User: The target is a DUF4198 domain-containing protein from Rhodobacterales.

Target sequence: MRALAPLTLVLSLTSQAQAHEFWISPQTYQVAPGGEIIAELRVGEKLKGAGFPYIPTRTARFEILQGDTRLDPQARIGDRPALQRVVETPGLAIVVHETADTFLKYPSWEKFEAFTSQKDFAWAQDMHRDRGLPEHGFSEVYRRYGKALVAVGDGAGADRPIGLDTEIVALANPYTDDLSGGLPVRVLHFGAPRSDVQVTLFARGADGTVSTSLHRTDGAGVAVLPMMAGTEYLVDSVILEPLEPAAEGDPVWYTLWASLTFRTPNE

Starting nanobody, numbered sequentially: DVQLQESGGGLVQAGGSLRLSCAASGSLDDFYSVGWWRQAPGKEREFVARILSNGSKSLADSVKGRFTISIDSAENTLALQMNRLKPEDTAVYYCFARDAYAYWGQGTQVTVSS

This is the structural model for those sequences.
Amino acid sequence: MRALAPLTLVLSLTSQAQAHEFWISPQTYQVAPGGEIIAELRVGEKLKGAGFPYIPTRTARFEILQGDTRLDPQARIGDRPALQRVVETPGLAIVVHETADTFLKYPSWEKFEAFTSQKDFAWAQDMHRDRGLPEHGFSEVYRRYGKALVAVGDGAGADRPIGLDTEIVALANPYTDDLSGGLPVRVLHFGAPRSDVQVTLFARGADGTVSTSLHRTDGAGVAVLPMMAGTEYLVDSVILEPLEPAAEGDPVWYTLWASLTFRTPNE
Amino acid sequence: DVQLQESGGGLVQAGGSLRLSCAASGSLDDFYSVGWWRQAPGKEREFVARILSNGSKSLADSVKGRFTISIDSAENTLALQMNRLKPEDTAVYYCFARDAYAYWGQGTQVTVSS
């Protein structure tokens, strides 16, 4: 008699392999000094996604930055939410989470076609065929680079490049600066600007409605994003590279996913 | 605190070859990714080639078929073999390595004369 539920453990792994966007999801984006920054790691689409526990073997970098100070998240394996950390010092906090390399096998061409079309990589469909690669059962390796901006007290400070392989840098502080002209962001690859690339903006307003808009960076890697008050934003940008596999069955594509989350203050 | 040091740059005529090396103070096998970037005068830094920890390689379209990237684990060096060099390949070449942090060398100049 023991219809124990040993199956519940298995399902969490498969859902991680399916998702498109990854983001750090703070419970609140403005906290008092001495309060807690509490955030989930979410995977999903259009700001809707599952929260995942902290898993050290799948985590390459996890920290809170304030100016030159680095705080250890003090996360323990299996923590959910993944981040719950007291922060004493006022100012803008940058929450950083980078995954390890993760492998994905494409079960069908339609999955690859949908992804590459959505993220402005239609060229990859022709290249895949020109490389003589199979249209199903091929692999991709991906890596995700999440940043979230949280205001502690006055929230003063600035986002900055922090040495991620790809990242999105807010060029104004969404908590303290005038955003009537929009929020400029710069998209980087190893610190170099990425010009003429797609940036996806997801916005969740006070009524919970999520909208999506597409933007492109200019020659300096900058896109100016429209902002409304009291709105949660996820900024997303992806790099897709072909790989020469070292052995049969190794990945033939590499994707690097940058995300930036913040919430503009209410009016 | 990883240090990277490039060598092997210099002046070469178009059509010639150079081999760049990058020595690391830490084991190159411990990084997720190692590779080469370059920067021509007045231009942004651009990707040249990388090796992932599983041995898979990626090269920029502009150098594919001409450049080869490799790791010599016994010597703990990253190499870039550059063949059929063009004047457009003139740049400072930077070695990089990535774990939780990104590490960059100081760069080595490659000049390809026409």
């Amino acid at each position: 008699m023991r219809a124990l539920a040993p199956l519940t453990l298995v399902l969490s792994l498969t859902s991680q392999a399916q998702a498109h966007e990854f983001w750090i999801s703070p419970q609140t984006y403005q906290v008092a000094p001495g309060g807690e920054i509490i955030a989930e790691l979410r995977v999903g689409e259009k700001l809707k996604g599952a929260g995942f526990p902290y898993i050290p073997t799948r985590t390459a970098r996890f920290e809170i930055l304030q100016g030159d100070t680095r705080l250890d998240p003090q996360a323990r394996i299996g923590d959910r939410p993944a981040l719950q950390r007291v922060v004493e010092t006022p100012g803008l906090a940058i929450v950083v989470h980078e995954t390890a390399d993760t492998f994905l096998k494409y079960p069908s061409w339609e999955k690859f076609e949908a992804f590459t079309s959505q993220k402005d990589f239609a060229w990859a469909q022709d290249m895949h065929r020109d490389r003589g690669l199979p249209e199903h059962g091929f692999s991709e390796v991906y890596r995700r680079y999440g940043k979230a901006l949280v205001a502690v007290g006055d929230g003063a400070g600035a986002d900055r490049p922090i040495g991620l392989d790809t990242e999105i840098v807010a060029l104004a502080n969404p908590y303290t600066d005038d955003l009537s002209g929009g929020l400029p962001v710069r998209v980087l690859h190893f610190g170099a600007p990425r010009s003429d690339v797609q940036v996806t903006l997801f916005a969740r307003g006070a009524d919970g409605t999520v909208s999506t808009s597409l933007h492109r960076t200019d020659g300096a890697g900058v896109a100016v994003l429209p902002m409304m008050a009291g709105t949660e934003y996820l900024v997303d940008s992806v790099i897709l590279e072909p790989l020469e596999p070292a052995a049969e069955g190794d990945p033939v594509w590499y994707t690097l996913w940058a995300s930036l989350t913040f919430r503009t203050p209410n009016e | 605190d990883v240090q990277l040091q490039e060598s092997g740059g210099g002046l070469v005529q178009a059509g010639g070859s150079l081999r760049l090396s990058c020595a690391a103070s830490g084991s190159l096998d411990d990084f997720y990714s190692v590779g080469w970037w370059r920067q021509a005068p007045g231009k942004e830094r651009e990707f040249v080639a990388r090796i992932l920890s599983n041995g898979s390689k990626s090269l920029a379209d502009s150098v594919k078929g001409r450049f080869t990237i490799s790791i010599d684990s016994a010597e703990n060096t990253l190499a870039l073999q550059m063949n059929r060099l063009k004047p457009e390949d003139t740049a400072v070449y930077y070695c990089f390595a990535r774990d939780a942090y990104a590490y960059w060398g100081q760069g080595t100049q490659v000049t390809v004369s026409s």

Advisor: All structures and outcomes here are computed predictions, not experimental measurements.

User: Round one puts alanine in place of the binder's Ser58, a CDR2 residue that hydrogen-bonds to the target's Glu241. What happens to binding?

Advisor: Predicted binding stays put, and the parent sequence stands. Alanine only grazes the target's Glu241, Pro242 and Leu243, while the binder's Arg50 gains contact with target Tyr254. The hydrogen bond seems dispensable.

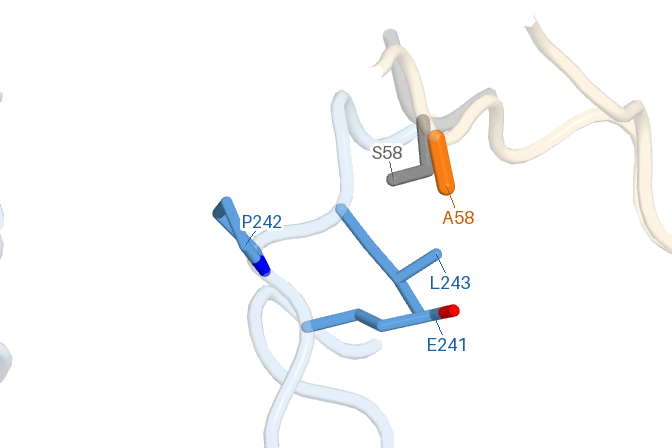
Alanine in place of Ser58 near Glu241, Pro242 and Leu243, with the old side chain gray, the new orange and target residues blue. Throughout, dashed lines are the polar contacts of just the one model drawn; a bond that most other predictions lack is treated as absent in the text.

User: In CDR3, Arg98 forms salt bridges with the target's Glu98 and Asp165. Is the binder improved by isoleucine there?

Advisor: It appears not; predicted binding worsens sharply. No reliable pose emerges, probably because isoleucine leaves those acids without a positive partner.

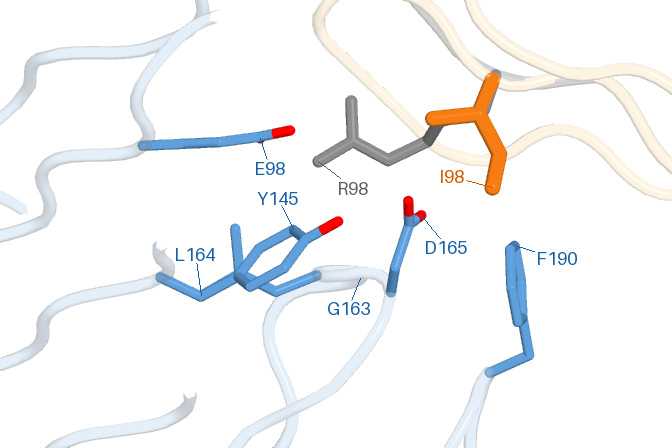
Isoleucine in place of Arg98, overlaid on the parent's pose, near target Glu98 and Asp165.

User: Is isoleucine in place of Gly55, a CDR2 residue that brushes the target's Ala246, tolerated without loss of affinity?

Advisor: No, predicted affinity falls. Isoleucine merely skims target Ala246 and Asp250, which doesn't explain the loss.

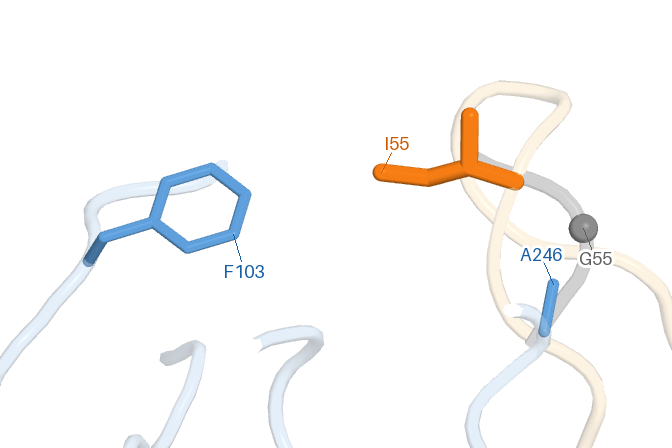
Isoleucine in place of Gly55, near Phe103 and Ala246.

User: Could tyrosine in place of Ser56, which rests against the target's Leu243 from CDR2, give a tighter hold?

Advisor: No, the predicted hold is looser. The binder has no dependable pose, perhaps because the ring crowds this target loop.

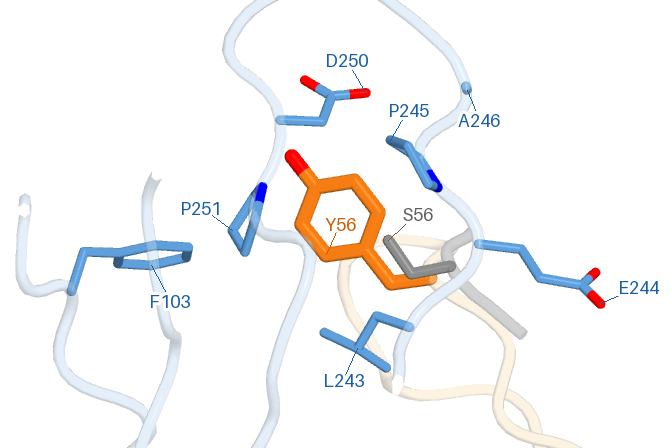
Tyrosine in place of Ser56, near Leu243, Asp250 and Pro251.

User: Tyr101 in CDR3 lies against the target's Arg61 and hydrogen-bonds to its Arg70. Is leucine there likely to be harmful?

Advisor: Yes, it is predicted to be very harmful. The pose becomes uncertain. Leucine lacks both the hydroxyl and the flat ring that suits an arginine neighbor, and either could matter.

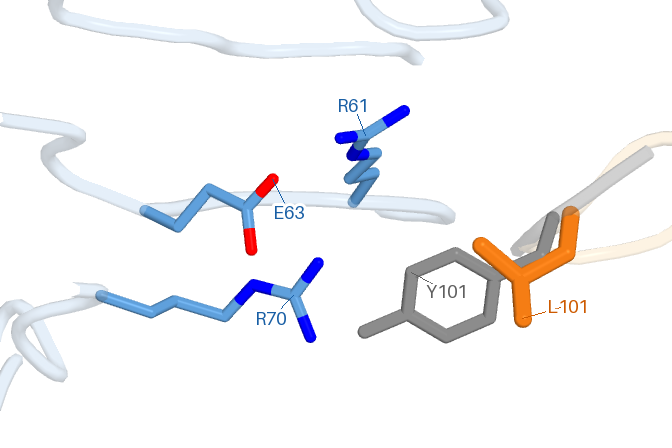
Leucine in place of Tyr101, near Arg61, Glu63 and Arg70.

User: Suppose lysine goes in place of Arg98, the partner of target Glu98 and Asp165. What happens to binding?

Advisor: Predicted binding increases greatly, and the edit joins the parent sequence. Lysine keeps the salt bridges and also lies against target Phe190, while the binder's Arg50 meets target Tyr254. The site seems to need a positive charge, and lysine's smaller tip may fit better.

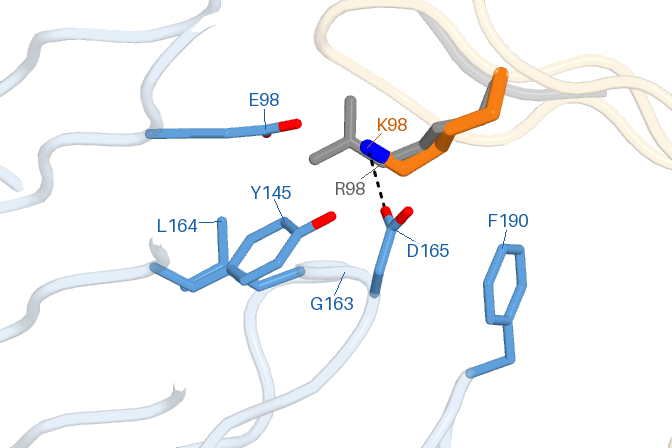
Lysine in place of Arg98, near target Glu98, Asp165 and Phe190.

User: Is the binder improved by glycine in place of Ser58, which hydrogen-bonds to target Glu241?

Advisor: It appears not; modelled binding worsens. Glycine hardly reaches target Pro242 and Leu243, and the binder's Trp37 loses contact with target Ala192. Since alanine is tolerated, added flexibility or an empty space is a likelier cause than the missing hydrogen bond.

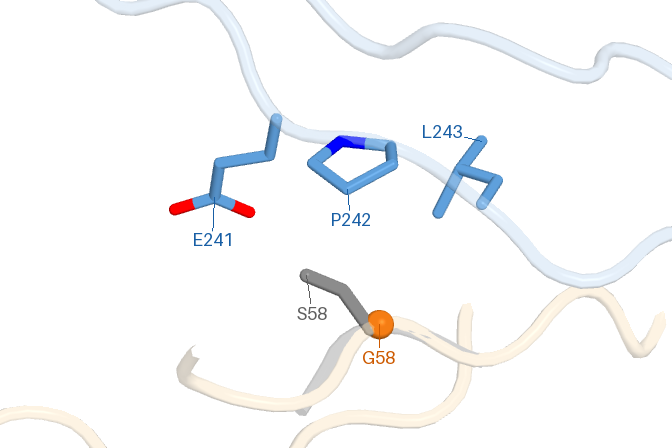
Glycine in place of Ser58, near Glu241, Pro242 and Leu243.

User: Ala100 in CDR3 lightly touches the target's Ala60, Arg61 and Glu98. Is lysine there tolerated without loss of affinity?

Advisor: Yes, and predicted affinity even improves, so the edit is carried forward. Lysine lies along target Arg61 and forms a salt bridge with Glu63, an acid that alanine is presumably too short to approach.

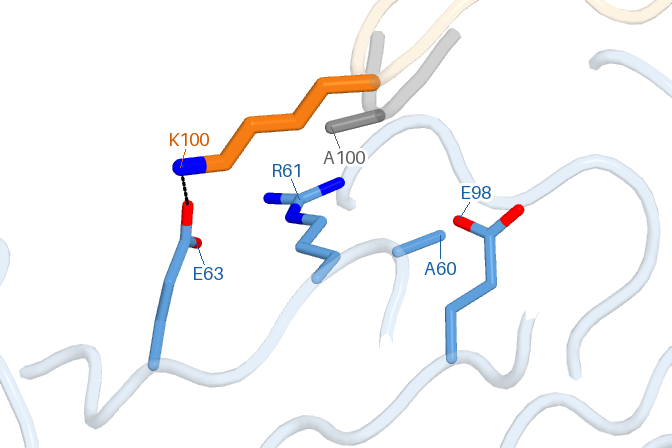
Lysine in place of Ala100, near Arg61 and Glu63.

User: Could isoleucine in place of Ser56, against target Leu243, give a tighter hold?

Advisor: No, a looser hold is predicted. Isoleucine contacts target Leu243, Asp250 and Pro251, and the binder's Tyr101 settles against target Glu63, but binder Arg50 loses its hydrogen bond to target His189. As with tyrosine, bulk may push the binder out of position.

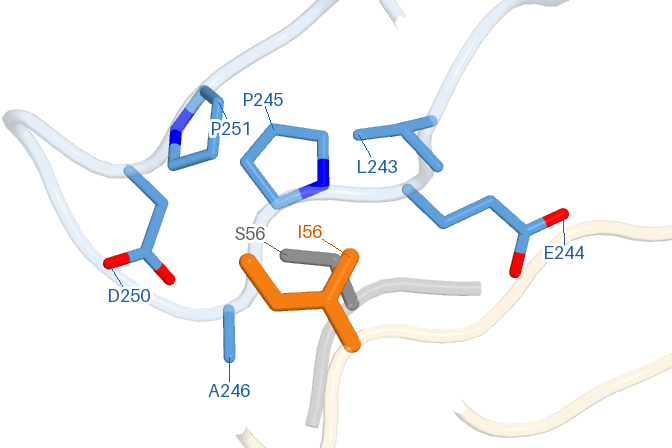
Isoleucine in place of Ser56, near Leu243, Asp250 and Pro251.

User: Is isoleucine in place of Ala102, a CDR3 residue that grazes the target's Phe190, likely to be harmful?

Advisor: No, it is predicted to be beneficial, and it enters the parent sequence. Isoleucine sits against Phe190, probably burying more of that hydrophobic ring.

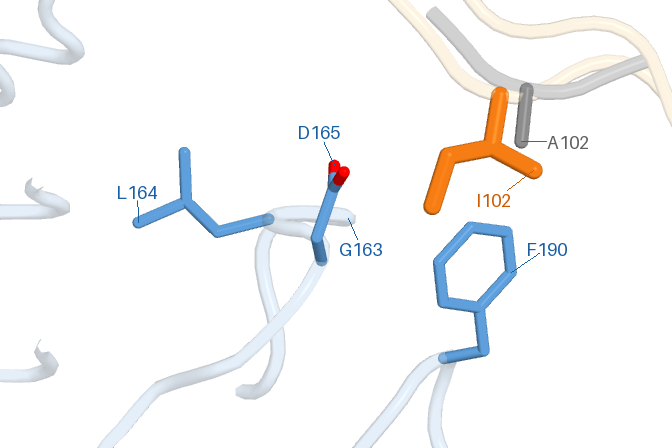
Isoleucine in place of Ala102, near Leu164 and Phe190.

User: Leu59 in CDR2 just brushes the target's Glu244. What happens to binding with alanine there?

Advisor: Predicted binding holds about level, and the parent keeps leucine. Alanine makes no lasting target contact, suggesting that this side chain contributes little.

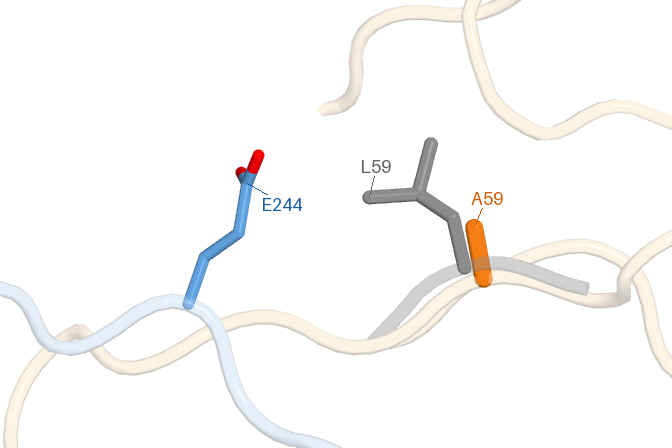
Alanine in place of Leu59, near Glu244.

User: Is the binder improved by asparagine in place of Ser53, a CDR2 residue in slight contact with the target's Asp101?

Advisor: It appears not; the prediction scarcely changes, and serine stays. Asparagine also only skims Asp101, so the position seems peripheral.

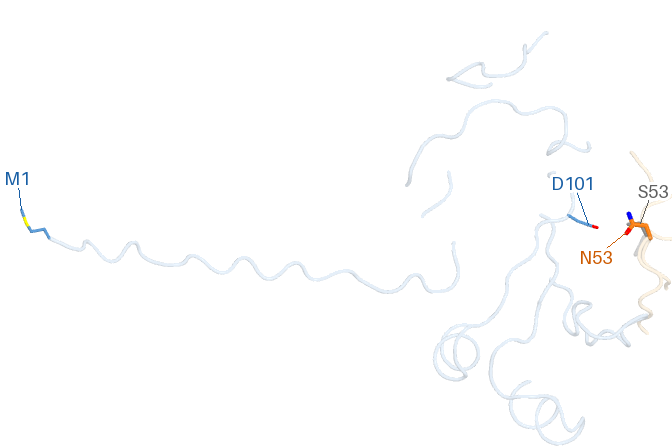
Asparagine in place of Ser53, near Asp101.

User: Ser58 now hydrogen-bonds to target Glu241 and the backbone of Pro242. Is aspartate there tolerated without loss of affinity?

Advisor: No, predicted affinity drops steeply. No trustworthy pose is found. Aspartate would put a negative charge beside Glu241, so repulsion is the likely cause.

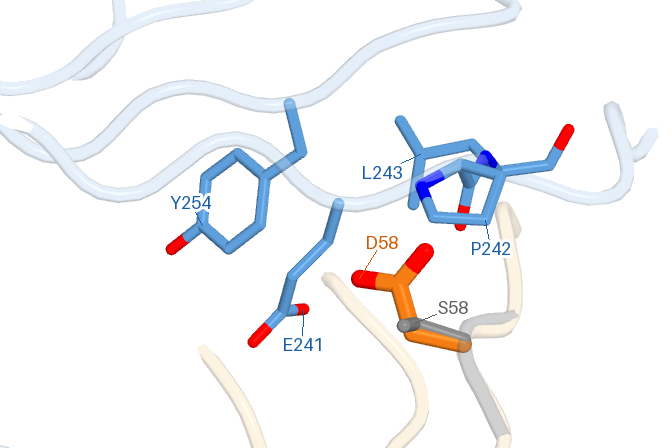
Aspartate in place of Ser58, overlaid on the parent's pose, near Glu241 and Pro242.

User: Could leucine in place of Phe96, which presses on the target's Phe190 from CDR3, give a tighter hold?

Advisor: No, the computed hold is looser. Leucine still meets Phe190, but the binder's Trp37 slips off target Ala192. The larger aromatic ring may fill this patch better.

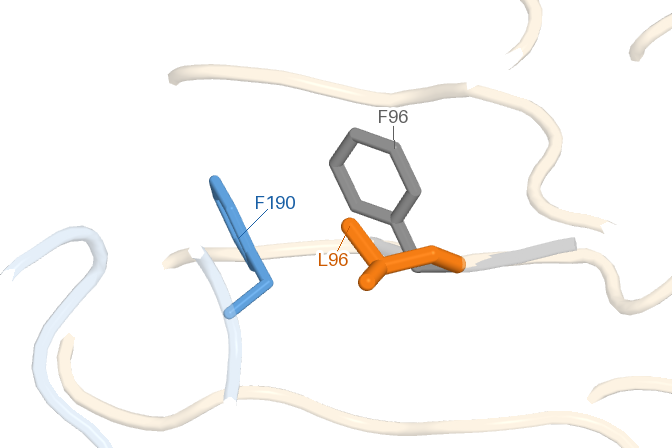
Leucine in place of Phe96, near Phe190.

User: Is phenylalanine in place of Gly55, at the edge of target Ala246, likely to be harmful?

Advisor: No, it is predicted to be neutral, and glycine remains. The ring hardly touches Ala246. Size alone therefore doesn't explain isoleucine's loss here; its branching next to the backbone might.

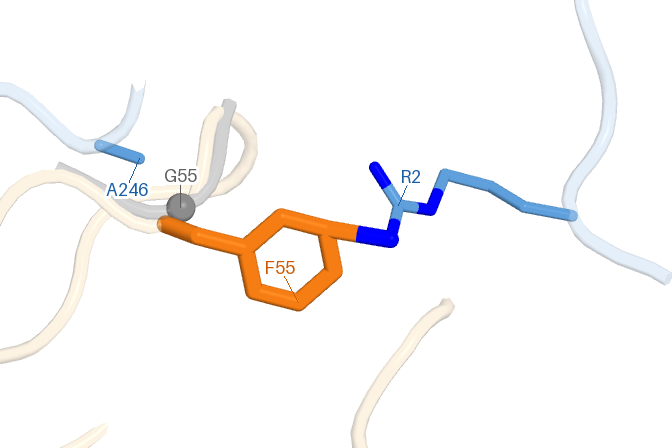
Phenylalanine in place of Gly55, near Ala246.

User: What happens to binding with alanine in place of Ser56, against target Leu243?

Advisor: Predicted binding stays about the same, so the parent is unchanged. Alanine keeps the Leu243 contact. Given the losses with tyrosine and isoleucine, small size seems to matter more than the hydroxyl.

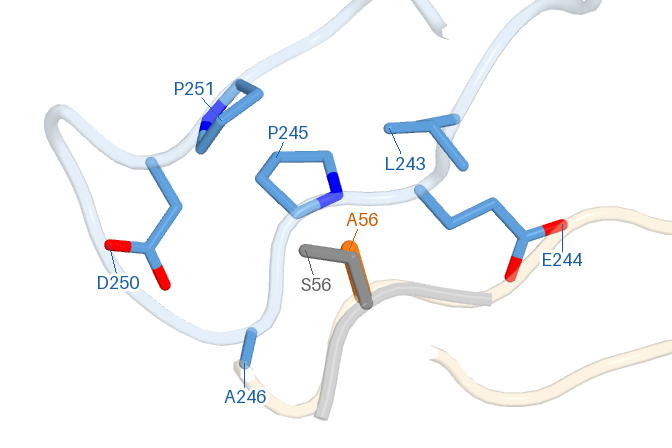
Alanine in place of Ser56, near Leu243 and Pro251.

User: Which design is best overall, and what does this target want?

Advisor: The best carries Lys98, Lys100 and Ile102. It is predicted to bind far better than the start, with a confidently modelled interface.

Its sequence: DVQLQESGGGLVQAGGSLRLSCAASGSLDDFYSVGWWRQAPGKEREFVARILSNGSKSLADSVKGRFTISIDSAENTLALQMNRLKPEDTAVYYCFAKDKYIYWGQGTQVTVSS

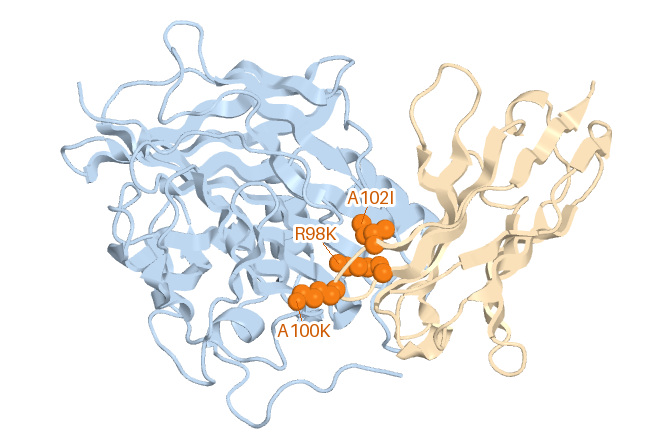
The final complex, target pale blue and binder pale orange, with changed side chains as orange spheres.

The predictions favor positive charge in CDR3: lysine at binder position 98 for the target's Glu98 and Asp165, and at 100 for its Glu63. They favor tyrosine at 101, which lies on target Arg61 and now hydrogen-bonds to Glu63. Target Phe190 suits a hydrophobic cover from the binder's Phe96 and Ile102, alongside framework residues Trp37 and Trp104, which were never varied.

In CDR2, the binder's Arg50 pairs with target Glu241 and His189, Leu52 rests on target Leu243 and Tyr254, and Lys57 bonds backbone to backbone with target Glu244, though these too are untested. Binder positions 56 and 58 do best with serine or alanine, while the edits at 53 and 59 matter little.

The predictions argue against isoleucine at 55 or 98, bulk at 56, glycine or aspartate at 58, and trading the aromatic ring at 96 or 101 for leucine.